Student: What surface of ribose 5-phosphate isomerase B, from Actinomycetota, does this minibinder cover?

Target: MRIALGSDHAGYRYKELFKAALAQAGHDVTDHGAETDAVPSDYTVVSEAVARAVAEGAADRGIIVAGSGNGEAIVANKIHGVRAAVCNDMYTAEFSRRHNDANVLCLGQRATGEAVAMKVLDIWMSTSFDGGRHTARLENITALEERLKKEYS

Starting binder: MSKEEREELKKAFRNARASIRVISRLLRDLIEAGASKGAIEQAARLLARATRQYFEKRREIKKKYS

The two are predicted to dock like this:
């Protein structure tokens, strides 16, 4: 599938590991940077780029790696139609997909050991949305987005 | 060229075009909002990177089928 991938400087090493693994698995990866971990970069810019790519249908899913995963998730969730989930362990990776149909994975390089991070990626990429009663929850999230858009427009 | 090569080149172009459109809109919106110089420069670098990645992908496909 088409993957929008990004990091700031703090997530750079894991982003490069993820890029290689995703390409080896046959995904089409667009790497939004960072290009290096040697120079600080603004996680808000890359997070918005990845989130917009998912929201606009340029990518099927997004993946953002930074220090903790929190800042990129906050930014990504400002974009209409994005469901970003912070998944620093295998349980949250699985259920962000199964129950929440998360379309953006956020992971903290400083919060997650490398072996766990690679398992998180594998689980998150291979786990399907369960549908059923969880669909109504997503519809409620969409309805909330539409309600707030009208309220503050 | 082969049908397979043609299809890979078309896919690479569509993906690159989609990415460049997203990043161009982001850059424009940051400029119009008066974002920091650092944020605008970072978005401009993302645009240059998307263009570079397209040409690199195109070269890889042509080499694969040469």
């Amino acid at each position: 599938m088409r993957i929008a991938l990004g990091s700031d400087h703090a997530g750079y090493r894991y982003k490069e590991l993820f890029k290689a693994a995703l390409a080896q698995a046959g995904h089409d990866v667009t790497d939004h940077g960072a290009e290096t971990d040697a120079v600080p970069s603004d996680y808000t810019v890359v997070s918005e780029a990845v989130a917009r790519a998912v929201a606009e249908g340029a990518a099927d899913r997004g993946i953002i790696v930074a220090g903790s995963g929190n800042g990129e998730a906050i930014v990504a969730n400002k974009i209409h139609g994005v469901r970003a989930a912070v998944c620093n362990d295998m349980y949250t990776a699985e259920f962000s997909r199964r129950h929440n149909d998360a379309n953006v994975l956020c992971l903290g390089q400083r919060a997650t050991g490398e072996a766990v991070a690679m398992k998180v990626l594998d689980i998150w990429m291979s786990t399907s949305f369960d549908g059923g009663r969880h669909t109504a929850r997503l519809e409620n999230i969409t309805a909330l987005e539409e309600r707030l858009k009208k309220e503050y427009s | 060229m082969s049908k397979e090569e043609r299809e890979e080149l078309k896919k690479a172009f569509r993906n690159a075009r989609a990415s460049i459109r997203v990043i161009s809109r982001l850059l424009r919106d940051l400029i119009e909002a008066g974002a920091s110089k650092g944020a605008i420069e970072q978005a401009a670098r993302l645009l240059a990177r998307a263009t570079r990645q397209y040409f690199e992908k195109r070269r890889e496909i042509k080499k694969k089928y040469s």

Tutor: Two binder helices lie across a target helix spanning V45 to E56, the neighbouring strand around T30, and the loop carrying H32 and E35. All structures here, and all judgments of whether binding rises, falls or holds, are computed rather than measured.

Student: Against the starting design, how do V22->I and L26->A in the binder's first helix fare? V22 rests on target R52, A53 and E56, and L26 on target E48 and A49.

Tutor: Computed binding goes down sharply, and no reliable pose emerges. Isoleucine may crowd the target helix while alanine leaves a gap, but their effects cannot be separated.

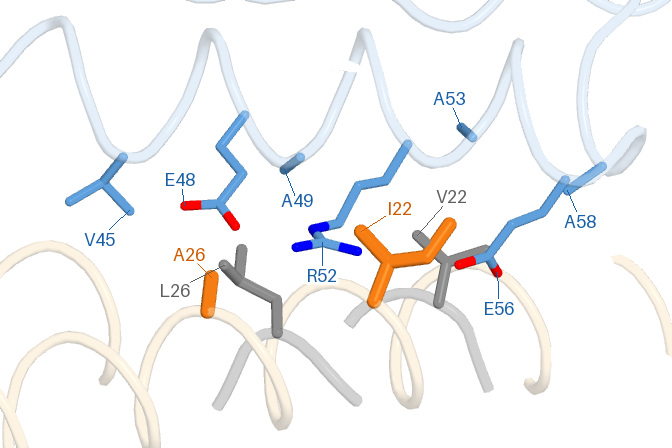
V22->I and L26->A near target E48, A49, R52 and E56, with old side chains gray, new ones orange and target residues blue. Only one of the repeated predictions is pictured each time, with dashes for its possible hydrogen bonds; the text follows the consensus of the predictions, so the two can differ.

Student: What about K11->L with Q42->F? K11 forms a salt bridge with target D28. Q42, in the second helix, touches target V45 and hydrogen-bonds to the backbone of target D42.

Tutor: Computed binding goes down steeply. L11 has no lasting contact, while F42 meets target A34, S41, V45 and V46. Binder N15 gains a hydrogen bond to target D28, but the additions apparently cannot replace the lost polar links.

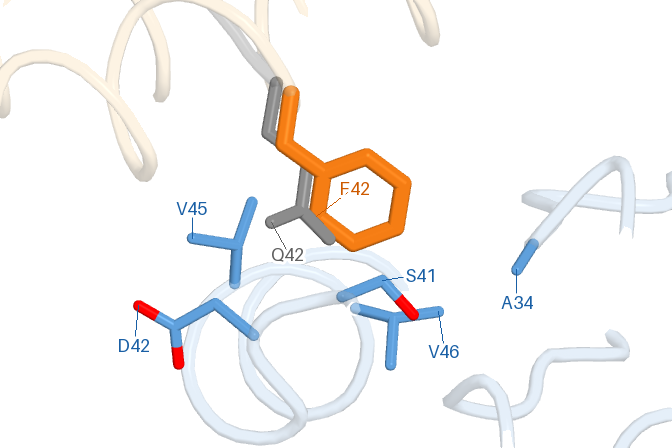
Q42->F near target S41, D42, V45 and V46.

Student: And A43->W, where alanine only grazes target V45?

Tutor: There is a large drop in computed binding, with no trustworthy pose. The bulky ring probably lacks room.

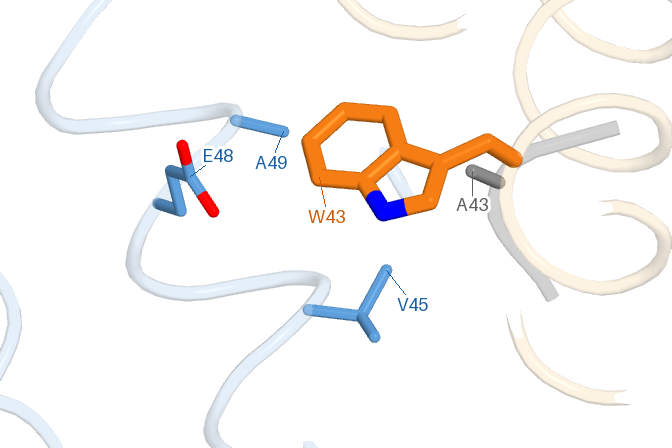
A43->W near target V45, E48 and A49.

Student: In the first helix, S19 just brushes target T30 and A58. What does S19->Y do?

Tutor: Computed binding holds about level, so serine stays. Tyrosine reaches target A4, T30, H32, A53 and A58, but the contacts do not explain why this brings no gain.

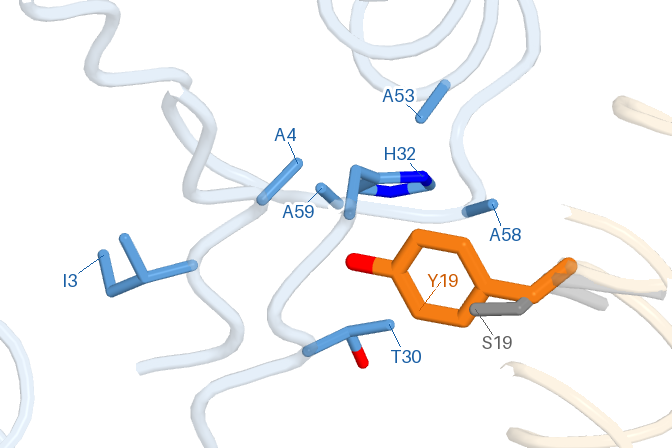
S19->Y among target A4, T30, H32, A53 and A58.

Student: How about K10->R with R45->K? Neither original residue has a steady target contact.

Tutor: Computed binding is essentially unchanged, and neither is kept. The replacements preserve charge and also make no lasting contact, which likely explains it.

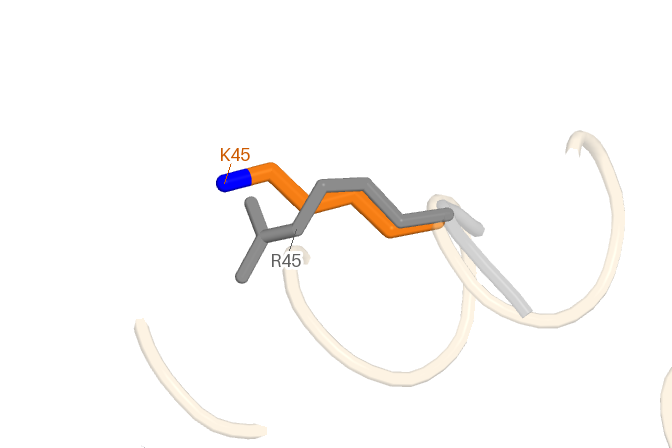
R45->K, with no target residue close enough to draw.

Student: Next are Q42->S and Q53->Y. The glutamines hydrogen-bond to the target backbone at D42 and D31, respectively.

Tutor: Computed binding goes down heavily. S42 touches only target V45, while Y53 lies on target T30 and D31 and bonds to the V29 backbone instead. Binder L46 also shifts from target H32 to V45. Losing the original backbone bonds may unseat the second helix.

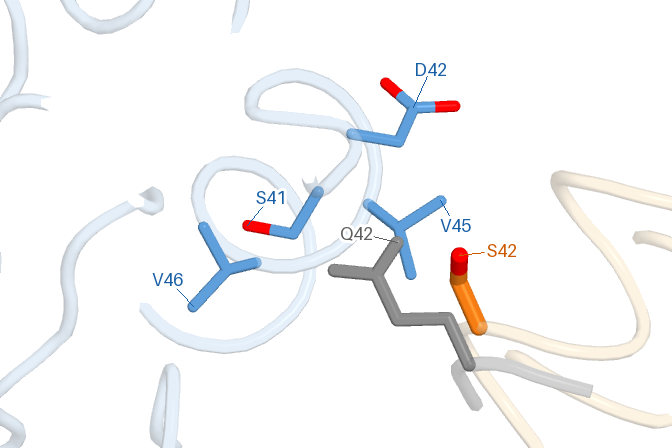
Q42->S near target S41, D42 and V45.

Student: What of I23->K with D29->E? I23 leans on target H32, and D29 pairs with target R52.

Tutor: This design has no dependable pose, and computed binding goes down a long way. Burying lysine's charge could be costly, although the longer glutamate might also disturb the salt bridge.

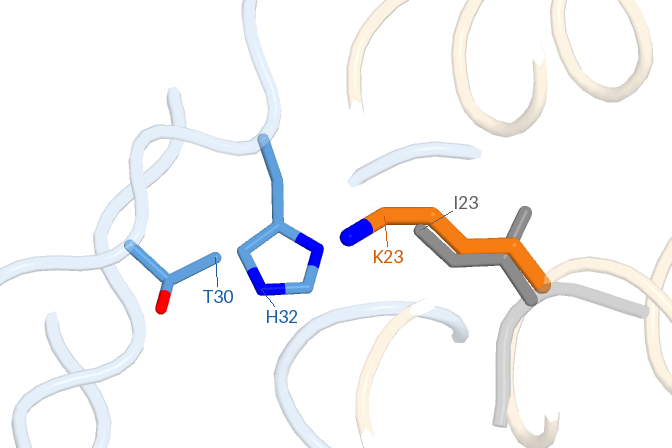
I23->K near target T30 and H32.

Student: And L26->V with R49->V? L26 covers target E48 and A49. R49 forms salt bridges with target D31 and E35, though near the positive target K15 and K19.

Tutor: Computed binding goes down greatly. V26 retains only target E48, and V49 merely touches target E35. Shorter reach and lost charge pairing probably outweigh any relief from repulsion.

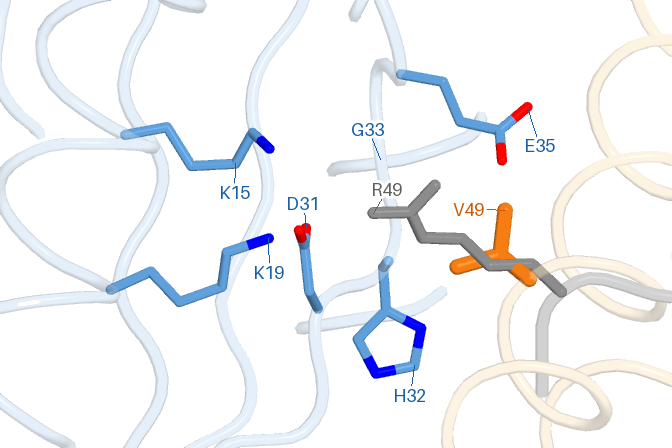
R49->V near target K15, K19, D31 and E35.

Student: What happens with N15->G and A43->V? N15 touches target R2, and A43 skims target V45.

Tutor: Computed binding goes down. V43 still only skims its neighbour, G15 makes no steady contact, and binder K11 loses its bridge to target D28. Glycine may loosen the helix, though valine could contribute.

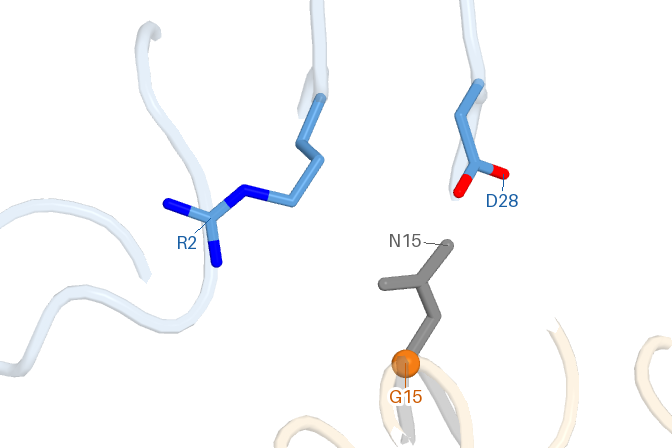
N15->G near target R2 and D28.

Student: How do K11->R and L26->M compare? The lysine pairs with target D28, and the leucine sits on target E48 and A49.

Tutor: Computed binding goes up, making this the best design so far, and both changes carry forward. R11 keeps the salt bridge, M26 additionally reaches target R52, and binder N15 hydrogen-bonds to target D28. Either longer side chain could be helping.

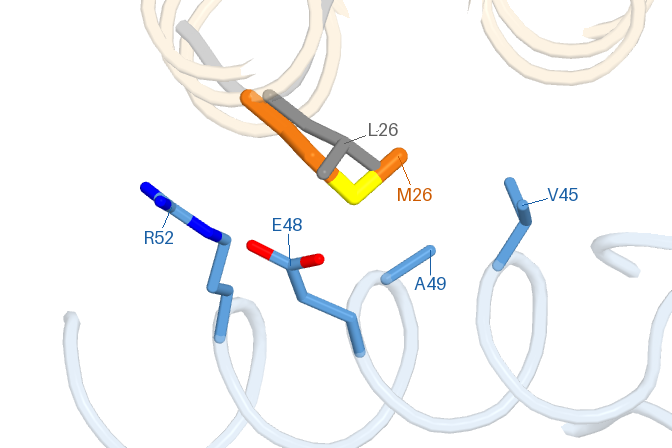
L26->M near target E48, A49 and R52.

Student: From there, what about R11->V with L46->R? R11 pairs with target D28, and L46 rests against target H32.

Tutor: Computed binding goes down drastically, leaving no credible pose. Valine cannot form the salt bridge, and arginine brings charge to a largely nonpolar spot. Either could be responsible.

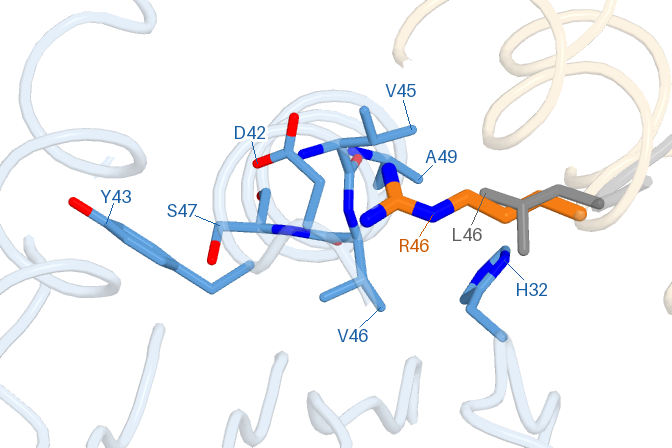
L46->R laid onto the earlier design's pose, near target H32, V45, V46 and A49.

Student: And S19->M alone? Serine now makes only glancing contact with target T30.

Tutor: Computed binding goes up, so M19 joins the best design so far. It nestles among target T30, H32, A53 and A58, and the gain comes despite binder R11 losing its bridge to target D28. Flexible methionine plausibly fits this hollow more comfortably than rigid, hydroxyl-bearing tyrosine.

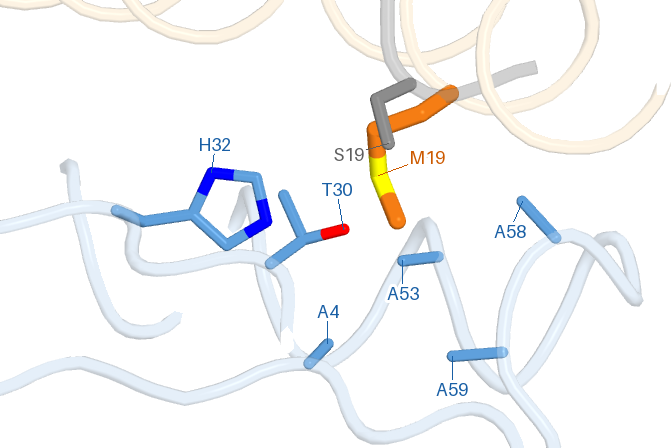
S19->M among target T30, H32, A53 and A58.

Student: What does R49->K do? Arginine currently touches target H32 and bridges to target D31 and E35.

Tutor: Computed binding stays about the same, and arginine remains. Lysine keeps both bridges and bonds to the backbone of target D31, while binder R52 loses its pairing with target E35. Either positive side chain seems adequate.

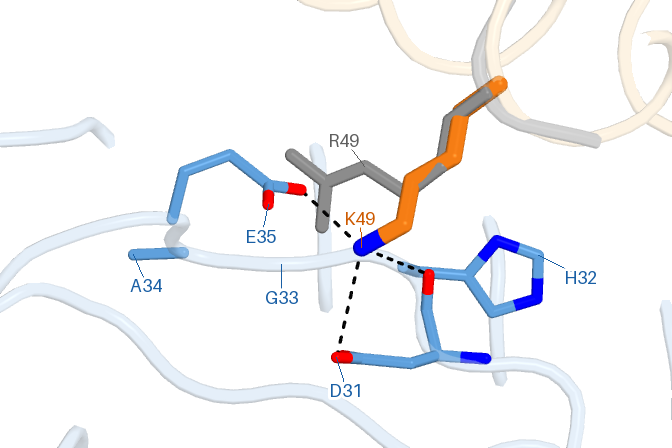
R49->K near target D31, H32 and E35.

Student: Suppose the design reverts with M26->L, where methionine lies on target E48, A49 and R52?

Tutor: Computed binding hardly moves, and methionine stays. Leucine now reaches the same residues. This hints that K11->R mattered in the earlier gain, but the background has since changed.

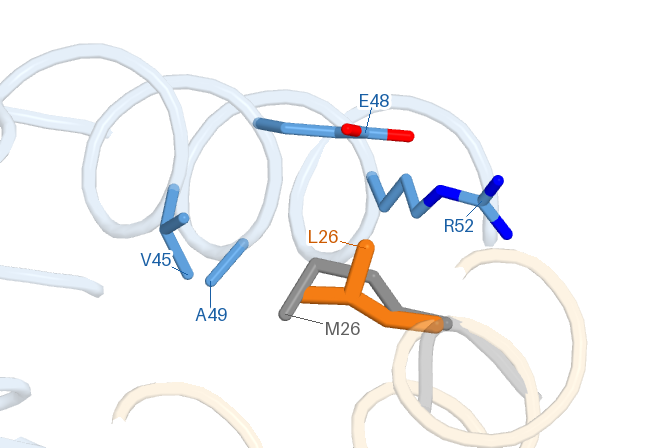
M26->L near target E48, A49 and R52.

Student: What about N15->F with I23->F? N15 touches target R2 and hydrogen-bonds to target D28, while I23 meets target H32.

Tutor: Computed binding goes down by a wide margin. F15 spreads over target R2, I3, D28 through T30, A58 and A59, and F23 adds target A49. The rings touch more surface, but may strain the fit, and the hydrogen bond is gone.

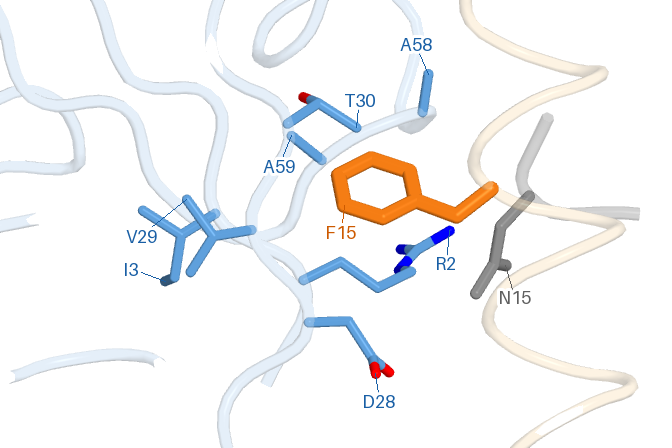
N15->F near target R2, D28, T30 and A58.

Student: And I23->Q with L30->H? I23 sits against target H32, and L30 only grazes target E48.

Tutor: Computed binding goes down. H30 gains a hydrogen bond to target E48, but Q23 scarcely reaches target H32 and A49. The lost nonpolar packing may be worth more than the new bond.

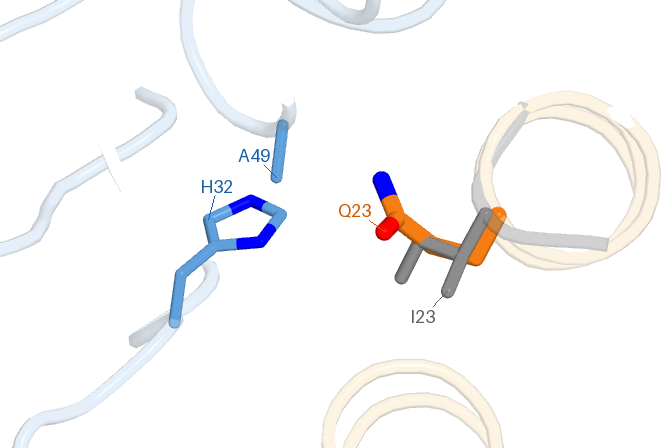
I23->Q near target H32 and A49.

Student: How do Q42->K and L46->Y fare? Q42 bonds to the backbone of target D42, and L46 touches target H32.

Tutor: Here computed binding goes down. K42 preserves the backbone bond, and Y46 contacts target H32, V45, V46 and A49, bonding to the V46 backbone. However, binder M19 loses target H32, and binder R52 loses target E35. Tyrosine may displace its neighbours, though lysine's part is unresolved.

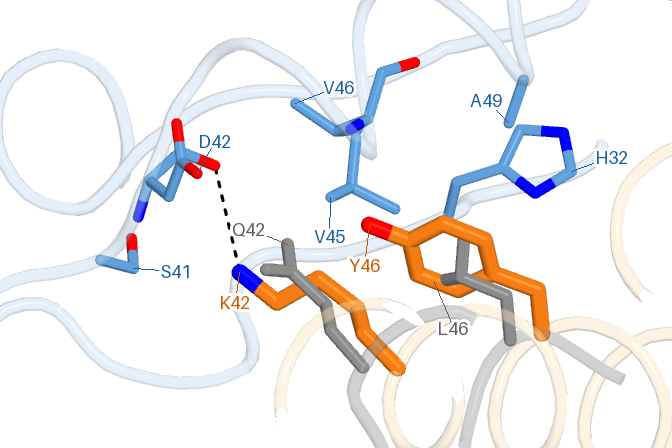
L46->Y and Q42->K near target H32, D42, V45 and V46.

Student: What of A43->P, at the alanine just brushing target V45?

Tutor: Computed binding goes down sharply. Proline makes firmer contact with target V45, but it lacks a backbone hydrogen-bond donor and probably distorts the second helix.

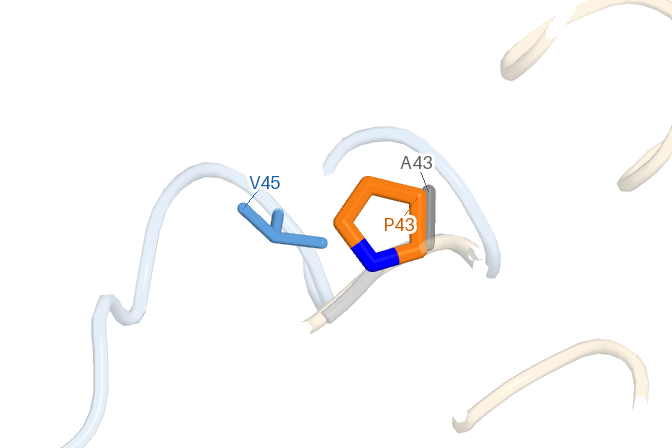
A43->P beside target V45.

Student: And L46->I with R49->K? Both old residues touch target H32, and R49 pairs with target D31 and E35.

Tutor: Computed binding goes up, and both changes are kept. I46 contacts target A49 as well as H32, K49 preserves the salt bridges, and binder Q53 gains target T30, though binder R52 loses target E35. Since R49->K alone made little difference, isoleucine's fit is the likelier cause, perhaps in concert with lysine.

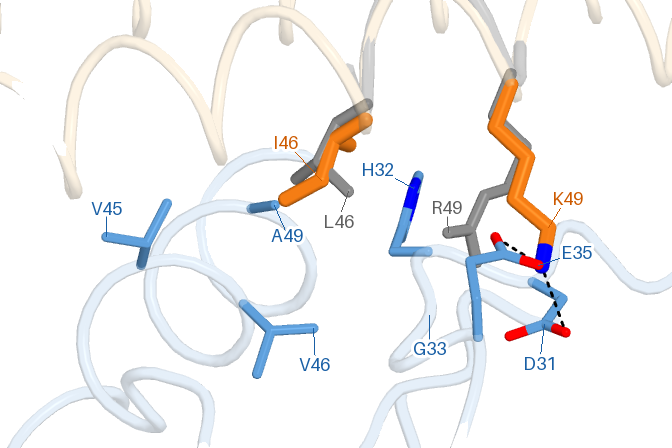
R49->K and L46->I near target D31, H32, E35 and A49.

Student: Which design is best overall?

Tutor: That last one, carrying K11->R, S19->M, L26->M, L46->I and R49->K. Its computed binding is far above the starting design's, and its interface is predicted with confidence.

Final binder: MSKEEREELKRAFRNARAMIRVISRMLRDLIEAGASKGAIEQAARILAKATRQYFEKRREIKKKYS

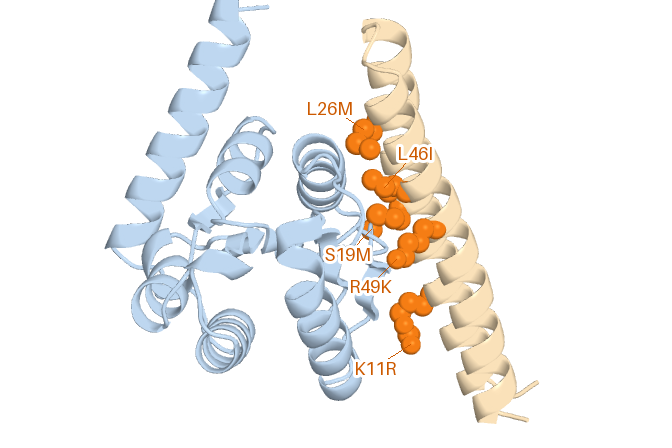
The whole final complex, with the target pale blue, the binder pale orange and side chains that differ from the start as orange spheres.

Student: So what does this target want from a binder?

Tutor: The predictions favor moderately sized nonpolar side chains around target H32 and along the adjoining helix. Binder M19 fills the hollow beside target T30 and A53, and I23 and I46 meet target H32 and A49. Binder V22 and either methionine or leucine at 26 cover the helix near target R52.

Around that core, they favor complementary polar groups: lysine or arginine at binder 49 for target D31 and E35, binder R25 for target E56, and binder D29 for target R52. Binder N15 hydrogen-bonds to target D28, and binder Q42 and Q53 to the target backbone. A positive residue at binder 11 looks preferable, although its salt bridge does not persist.

They disfavor tryptophan or proline at binder 43. From paired changes, and so less certainly, they also disfavor shrinking binder 26, burying charge at 23 or 46, and placing aromatic rings at 15, 23, 42 or 46. Covering more target surface improves computed binding only when the side chain appears to fit.